The surface this antibody covers is made mostly of β-strands, where acidic side chains, histidines and an arginine lie beside a small hydrophobic patch. It belongs to a DUF971 domain-containing protein from Nannocystis.

Target sequence: MTVPVDLAHHVRDNALEIAWADGLRVRLPVPLLRGWCPCATCQGHAPGLRFHDHGDAITLGHAEEVGAYALGLRFSDGHDSGIFSWSFLRALAEGREPQRV

Starting antibody Fv: VH: QVHLEESGGGLVKPGGSLRLSCVASGFTFSDYGMSWIRQAPGKGLEWLSYIHKSPRIKSNADSMKGRFTISRDNARSSLYLQVHSLRVEDTAVYYCARNGYDSESDSVFLDHWGQGTLVTVSS VL: QSALTQPPSASGTPGQRVTISCSGSSSNIGRYGFHWYQQLPGTAPKLLIYSNNKRPSGVPDRFSGSRSGTSASLAISGLRSEDEADYYCAANERGANYFVFGTGTKVTVL

In silico complex, binder last:
């Protein structure tokens, strides 16, 4: 249920569209993904994640699957330590606050 | 000998649909990202879409406004481009290409190309 | 229109050096390098130069590339009749997986 069936980067819209088998299909802006990056550099080790605004000019350079459980993203500011679990991405797509996993 | 061969082009009326195919050989297809590029008669090159070796990860140019869907079948070493709502301006030679990667510069480029398949959209 | 502009044509006689410019229009163009493709008449494009100045196996060393900021240049030394082709630069504008091609330059050997 949390594993996407499709991940489409829309370059000019600067968004990642994610689709799931249950019919949910959402475009997540790349600046939103950058702002919620769950890595320790971005969030530290405190409980709870916070959004950090890096501006609207942030774009997506590369995307790679990490194991069977997550998506690794590299952003235009050189940030490449973000590993977004499928459940994390699902929470963002549903408008819920994501949890560190 | 990396080889890419496109097929599925032809004459189609405006509003029609086509599925373009690209069969790969001479390399491990599942290890590489792939792209579609087109070239209208007498015009330059236009990149259309990219698909990652993990097939659910894709990138699309805006110019097609959702009318093209890229996919791949790693077991059949095949790349596809499904095209909907064709217009006269979509008339072009369509190329598939293999994405090369240079880790030193973190750059992606098109290191091998097929010979293309012609799509003609005419009433 | 295109984020990468090239002169529409260039010419030289056999043995001469021809250069082709490729001018980017945004500050982020070419962040992941500039690439060059050769398209001989009636054929598919072929990779000529990648990552600014690297040659794939089989490309003669008389082809060389360089980069300055958001601009790139291709040089053809010792011009030969078989070099008569269209040449396209390429780079990205917004991300590594997005390719923008230059407007193309037709090289004529006189």
């Amino acid at each position: 249920m949390t594993v996407p069936v499709d991940l489409a980067h829309h370059v000019r819209d600067n968004a990642l569209e994610i689709a799931w088998a249950d019919g949910l299909r959402v475009r997540l802006p790349v600046p939103l993904l950058r702002g919620w990056c769950p890595c320790a550099t971005c969030q530290g080790h405190a409980p709870g994640l916070r959004f950090h605004d890096h501006g609207d000019a942030i774009t997506l350079g590369h995307a790679e699957e990490v194991g069977a459980y997550a998506l690794g993203l590299r952003f235009s500011d050189g940030h490449d330590s973000g590993i977004f679990s499928w459940s994390f991405l699902r929470a963002l797509a549903e408008g819920r606050e994501p949890q560190r996993v | 000998q990396v080889h890419l061969e496109e097929s599925g082009g032809g004459l189609v009326k405006p509003g029609g649909s086509l599925r373009l195919s690209c069969v790969a050989s001479g390399f491990t297809f599942s290890d590489y990202g792939m792209s579609w590029i087109r070239q209208a008669p007498g015009k330059g090159l236009e990149w259309l879409s990219y698909i990652h070796k993990s097939p659910r990860i894709k990138s699309n140019a805006d110019s097609m406004k959702g009318r093209f869907t890229i996919s791949r079948d790693n077991a059949r070493s095949s790349l596809y481009l499904q095209v909907h709502s064709l217009r006269v301006e979509d008339t072009a030679v369509y190329y598939c290409a293999r994405n090369g990667y240079d880790s030193e510069s973190d750059s992606v480029f098109l290191d091998h190309w097929g010979q293309g398949t012609l799509v003609t959209v005419s009433s | 229109q295109s984020a990468l502009t090239q002169p529409p044509s260039a010419s030289g006689t056999p043995g001469q050096r021809v250069t082709i410019s490729c001018s980017g229009s945004s500050s982020n163009i070419g962040r992941y390098g500039f690439h060059w493709y050769q398209q001989l008449p009636g054929t598919a494009p072929k990779l000529l130069i990648y990552s600014n100045n690297k040659r794939p196996s089989g490309v003669p060393d008389r082809f060389s590339g360089s980069r300055s900021g958001t601009s790139a240049s291709l040089a053809i030394s010792g011009l030969r009749s078989e070099d008569e082709a269209d040449y396209y630069c390429a780079a990205n504008e917004r991300g590594a997986n997005y390719f923008v091609f230059g407007t193309g330059t037709k090289v004529t050997v006189l």

Every structure and change in binding here is predicted, not measured. Binder residues are labelled heavy or light and numbered sequentially along each chain, and unlabelled residues are the target's. Each trial modifies the best design so far, called the reference.

Trial 1 makes the substitutions heavy K58R/light R31G, which are predicted to leave the binder less potent at binding than the reference. In CDR-H2, heavy Arg58 keeps the lysine's salt bridge to Asp6 and backbone bonds to Leu7 and His9, but leans on Ala8 instead of Asp6. In CDR-L1, light Gly31 loses the arginine's hydrogen bond to the Ser76 backbone, and the pose shifts.

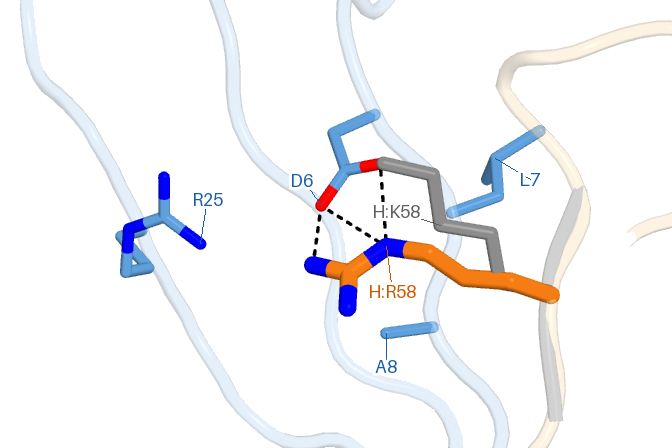
Heavy K58R near Asp6, Leu7 and Ala8, with the old side chain gray, the new one orange and target residues blue. These views use one predicted model apiece and draw its polar contacts as dashes; the text counts only contacts that most of the models share.

Trial 2, heavy R56Q/light Y32S, is expected to bind far more loosely than the reference. Heavy Arg56 forms a salt bridge with Glu65, bonds to the Pro4 backbone and rests against Val5 and Leu7, while light Tyr32 only grazes Ser76. The variant cannot be placed reliably, but the lost charge is a plausible cause.

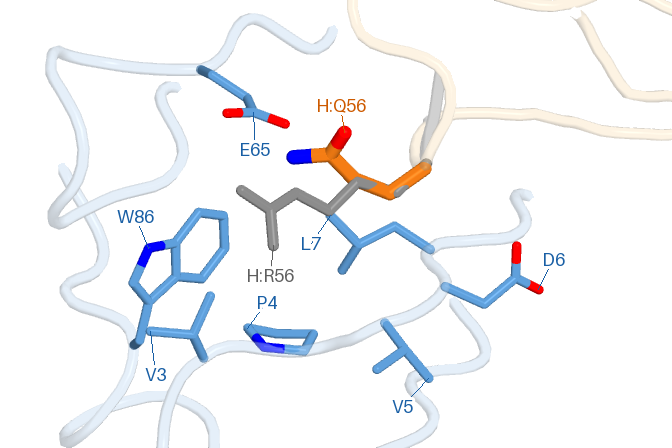
Heavy R56Q, laid onto the earlier pose, near Pro4, Val5, Leu7 and Glu65.

When trial 3 introduces heavy V108D/light Y32G, the predicted complex is tighter. Heavy residue 108, in CDR-H3, has no steady contact before or after, and light Gly32 gives up a glancing touch on Ser76, so the contacts do not explain the gain. Both substitutions enter the reference.

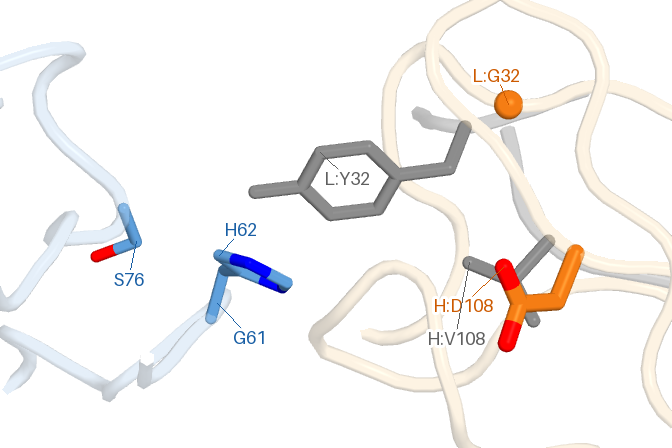
Heavy V108D/light Y32G with Gly61, His62 and Ser76.

In trial 4, heavy K53R/light N97H is predicted to make the binder more potent at binding. Heavy Arg53 forms a salt bridge with Glu64 where lysine had no lasting contact. In CDR-L3, light Asn97 only brushed Gly61 and His62, whereas histidine sits against His62 and hydrogen-bonds to it. Either the charge pairing or the larger polar ring could account for the gain, and both are carried forward.

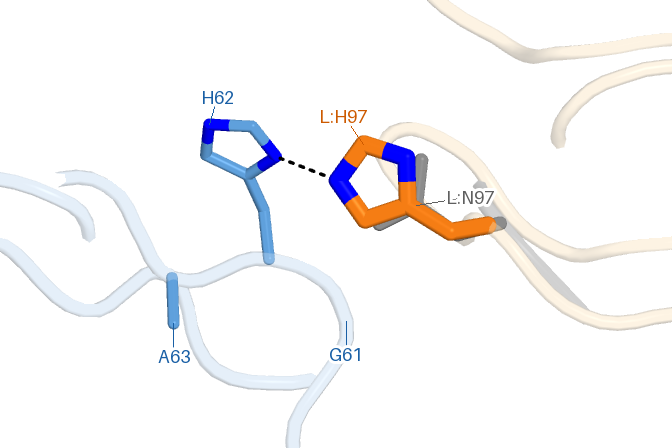
Light N97H beside Gly61, His62 and Ala63.

Trial 5, heavy R53Q/D106T, is expected to be a much looser binder than the reference. Heavy Gln53 loses the salt bridge to Glu64, and heavy Thr106 scarcely reaches Arg74, the aspartate's former partner. Neutral side chains seem poor replacements for these complementary charges, though their effects cannot be separated.

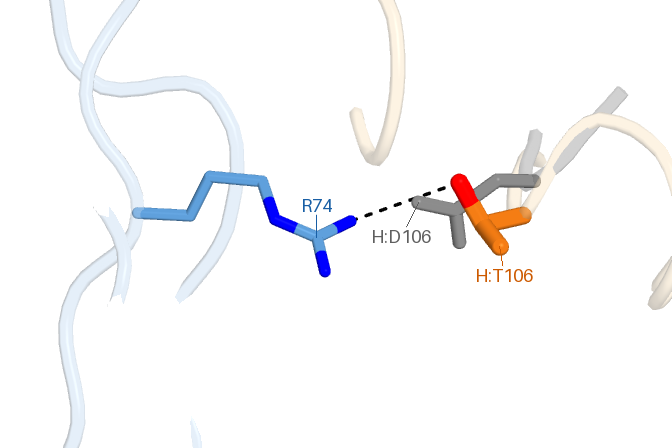
Heavy D106T beside Arg74.

With heavy H52N/light G95A in trial 6, the modelled complex is far weaker. Heavy Asn52 trades the histidine's packing against Glu64 for a hydrogen bond to Glu65. Light Ala95 skims His9, Val11, Leu60 and Gly61, where glycine skimmed Gly61, His62 and Arg74. The binder shifts and heavy Asn60 loses its backbone bond to His9, a disturbance that may outweigh the new bonds.

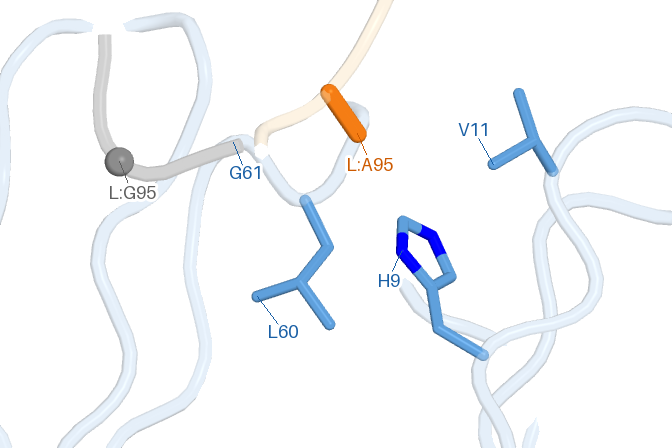
Light G95A near His9, Val11, Leu60 and Gly61, with the old binder laid onto the new pose.

Trial 7, heavy H52D/light H97N, is predicted to render the binder far less potent at binding. No dependable pose emerges. The light substitution removes the ring that engaged His62, while a short acid replaces the heavy histidine lying against Glu64 and could be repelled there.

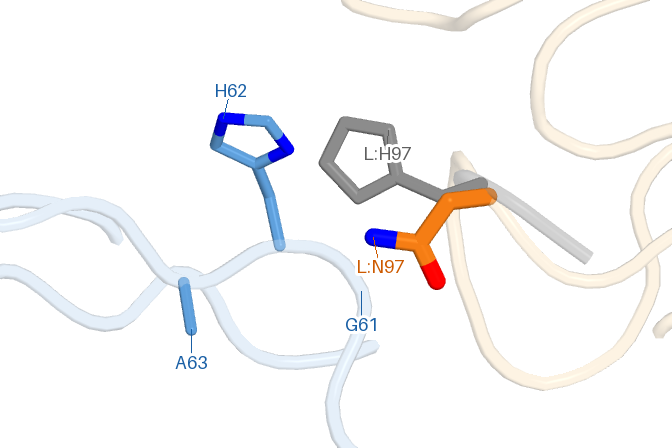
Light H97N with Gly61, His62 and Ala63.

Trial 8, heavy R56K/light E93Q, is expected to loosen binding greatly. Heavy Lys56 keeps the Glu65 salt bridge but loses the hydrogen bond to the Pro4 backbone. Light Gln93 retains the glutamate's bond to Thr59 and adds contact with Ser76. Arginine's branched tip may serve both partners better than lysine can, although the light chain's altered charge could also matter.

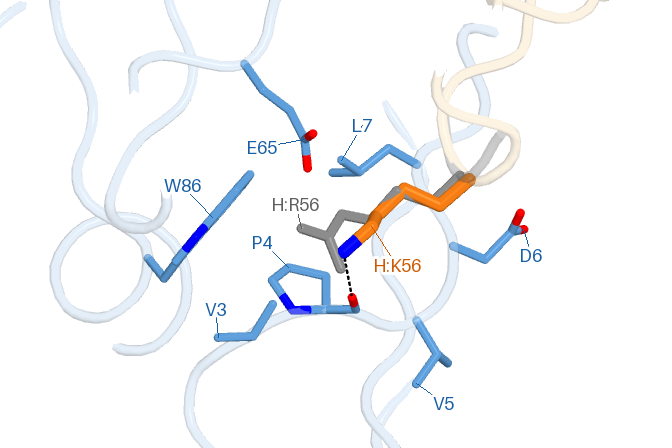
Heavy R56K among Pro4, Val5, Leu7 and Glu65.

When trial 9 introduces heavy K58D/light H97L, the predicted complex is much weaker. Its geometry is uncertain, but the chemistry suggests why: an acid replaces the lysine paired with acidic Asp6, and leucine cannot reproduce the hydrogen bond from light His97 to His62.

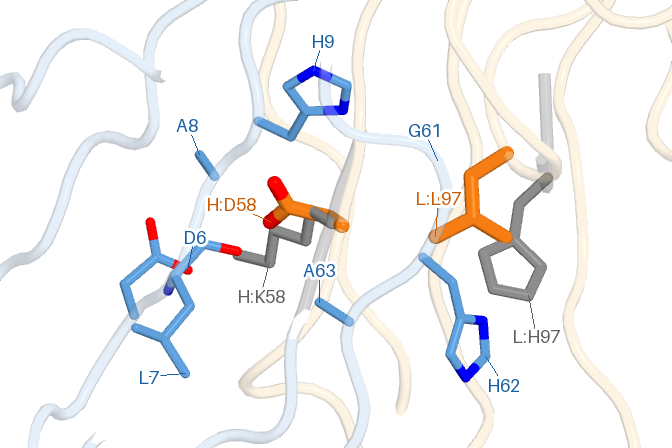
Heavy K58D/light H97L, laid onto the earlier pose, near Asp6, His9 and His62.

In trial 10, heavy R53Q/light Y98R sharply reduces the predicted binding potency. The variant has no trustworthy placement. It gives up the charge that paired with Glu64, along with a tyrosine that lay against His9 and Val11 and bonded to the Leu60 backbone. Arginine probably suits that partly nonpolar spot less well.

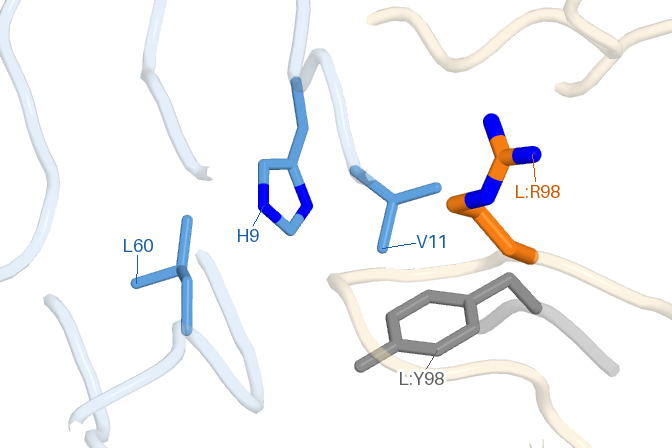
Light Y98R beside His9, Val11 and Leu60.

Trial 11, heavy S54R/light E93H, is expected to be far looser than the reference. Heavy Arg54 keeps the serine's contact with Glu65 and adds a salt bridge, while light His93 loses the hydrogen bond to Thr59. Since heavy Arg56 already pairs with Glu65, another positive charge may offer little in return.

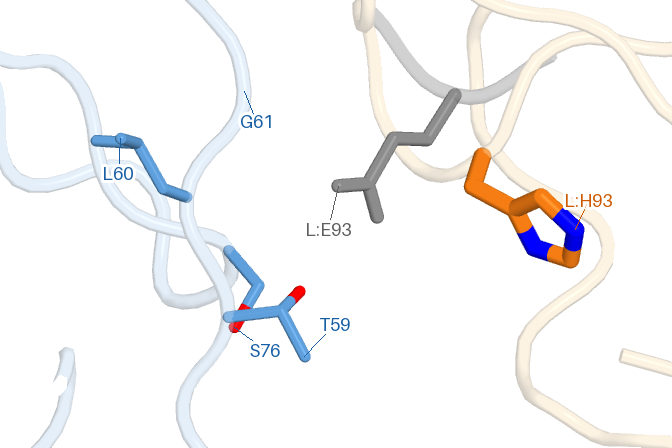
Light E93H near Thr59, Leu60, Gly61 and Ser76.

With heavy I57L/light N28D in trial 12, the computed complex is weaker. Heavy Leu57 still covers Leu7, Ala63 and Leu71 but no longer meets Glu64 or Glu65, hinting that isoleucine's branching fits better. Light Asp28 loses faint contacts with Thr59 and Ser76, and light Tyr98 loses its bond to Leu60.

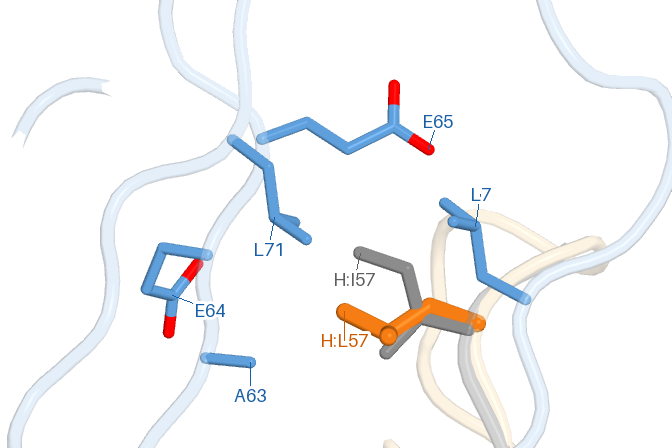
Heavy I57L among Leu7, Ala63, Glu64, Glu65 and Leu71.

Trial 13, light N28M/G95H, is predicted to leave the binder less potent at binding. Light Met28 no longer brushes Thr59 and Ser76, while light His95 presses against Ser76 and Gly78 in place of glycine's slight contacts around Gly61. Light Tyr98 again loses its Leu60 bond, so the added bulk may unsettle CDR-L3.

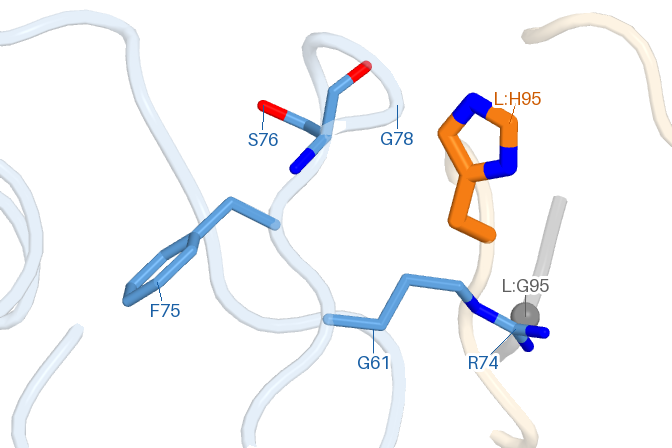
Light G95H near Gly61, Ser76 and Gly78, with the old binder laid onto the new pose.

Trial 14, heavy S54K/light Y98V, is predicted to bind more loosely than the reference. Heavy Lys54 touches Glu65 as serine did, without forming a salt bridge. Light Val98 keeps contact with Val11 but loses His9 and the Leu60 bond, presumably because it lacks tyrosine's reach and hydroxyl.

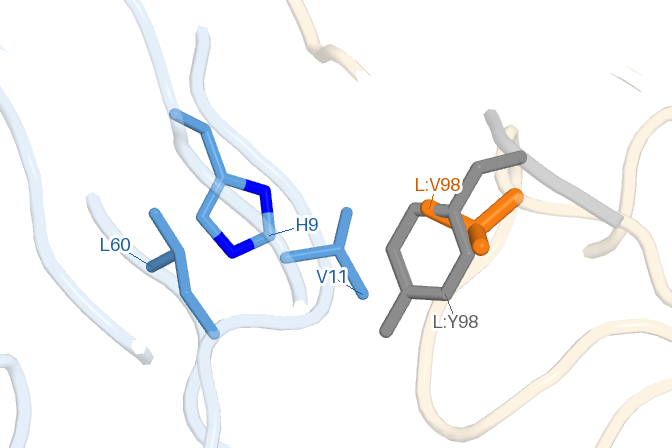
Light Y98V with His9, Val11 and Leu60.

When trial 15 introduces heavy S54Y/R56K, the predicted complex is far weaker. With no reliable pose, the cause is uncertain. Heavy Lys56 may again miss the Pro4 backbone, and a bulky tyrosine could crowd the place where serine met Glu65.

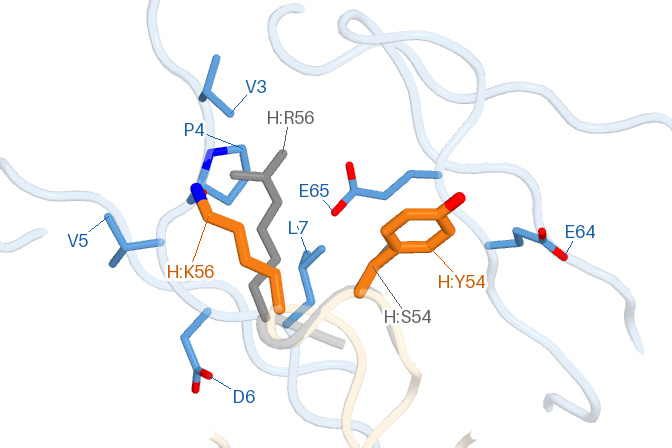
Heavy S54Y/R56K, laid onto the earlier pose, near Pro4, Leu7, Glu64 and Glu65.

In trial 16, heavy H52E/S59H is expected to render the binder more potent at binding. Heavy Glu52 exchanges the histidine's contact with Glu64 for hydrogen bonds to His62 and the Ala63 backbone. Its length may allow bonds that the shorter asparagine and aspartate could not make. Heavy His59 keeps the serine's packing against His9 and adds a hydrogen bond, while heavy Tyr50 and Asp108 gain contacts with His62. Neither substitution can be credited alone, and both are kept.

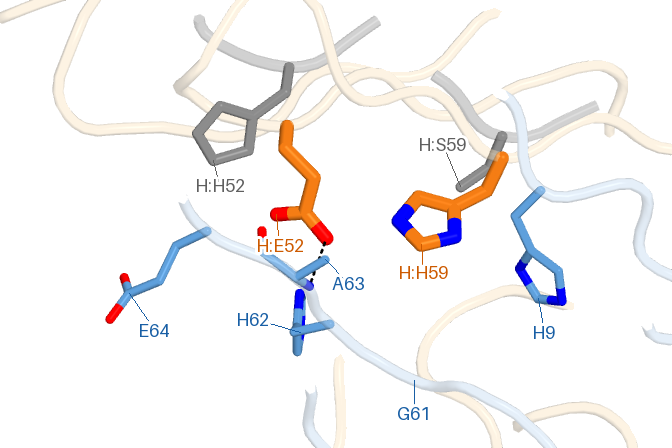
Heavy H52E/S59H near His9, His62, Ala63 and Glu64.

The best design overall comes from trial 16. It carries heavy H52E/K53R/S59H/V108D and light Y32G/N97H, and is predicted with a confident interface to bind far better than the starting antibody.

Final sequence: VH: QVHLEESGGGLVKPGGSLRLSCVASGFTFSDYGMSWIRQAPGKGLEWLSYIERSPRIKHNADSMKGRFTISRDNARSSLYLQVHSLRVEDTAVYYCARNGYDSESDSDFLDHWGQGTLVTVSS VL: QSALTQPPSASGTPGQRVTISCSGSSSNIGRGGFHWYQQLPGTAPKLLIYSNNKRPSGVPDRFSGSRSGTSASLAISGLRSEDEADYYCAANERGAHYFVFGTGTKVTVL

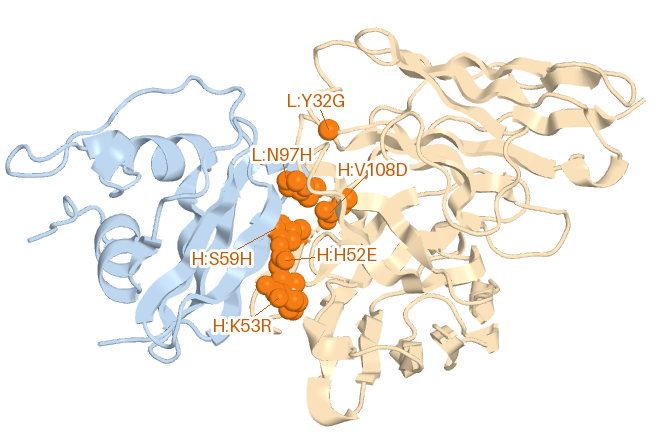
The whole final complex, with the target pale blue, the binder pale orange and side chains that differ from the start as orange spheres.

Against this target, the predictions favor a binder anchored by CDR-H2 and the adjoining framework, with heavy residues 56, 58 and 60 pairing backbone to backbone with Leu7, His9 and Val11. Around that anchor they favor matched charges: heavy Arg53 for Glu64, heavy Arg56 for Glu65, heavy Lys58 for Asp6 and heavy Asp106 for Arg74. The nonpolar spots suit a β-branched heavy Ile57 over Leu7, Ala63 and Leu71, and an aromatic light Tyr98 against Val11. The target's histidines suit polar partners, with heavy Glu52, heavy Asp108 and light His97 around His62, and heavy His59 at His9.

The predictions disfavor neutralizing or reversing the paired charges, enlarging heavy Ser54 or light Gly95, and even conservative swaps at heavy positions 56 to 58. Because the substitutions all come in pairs, each preference at a single position remains an inference.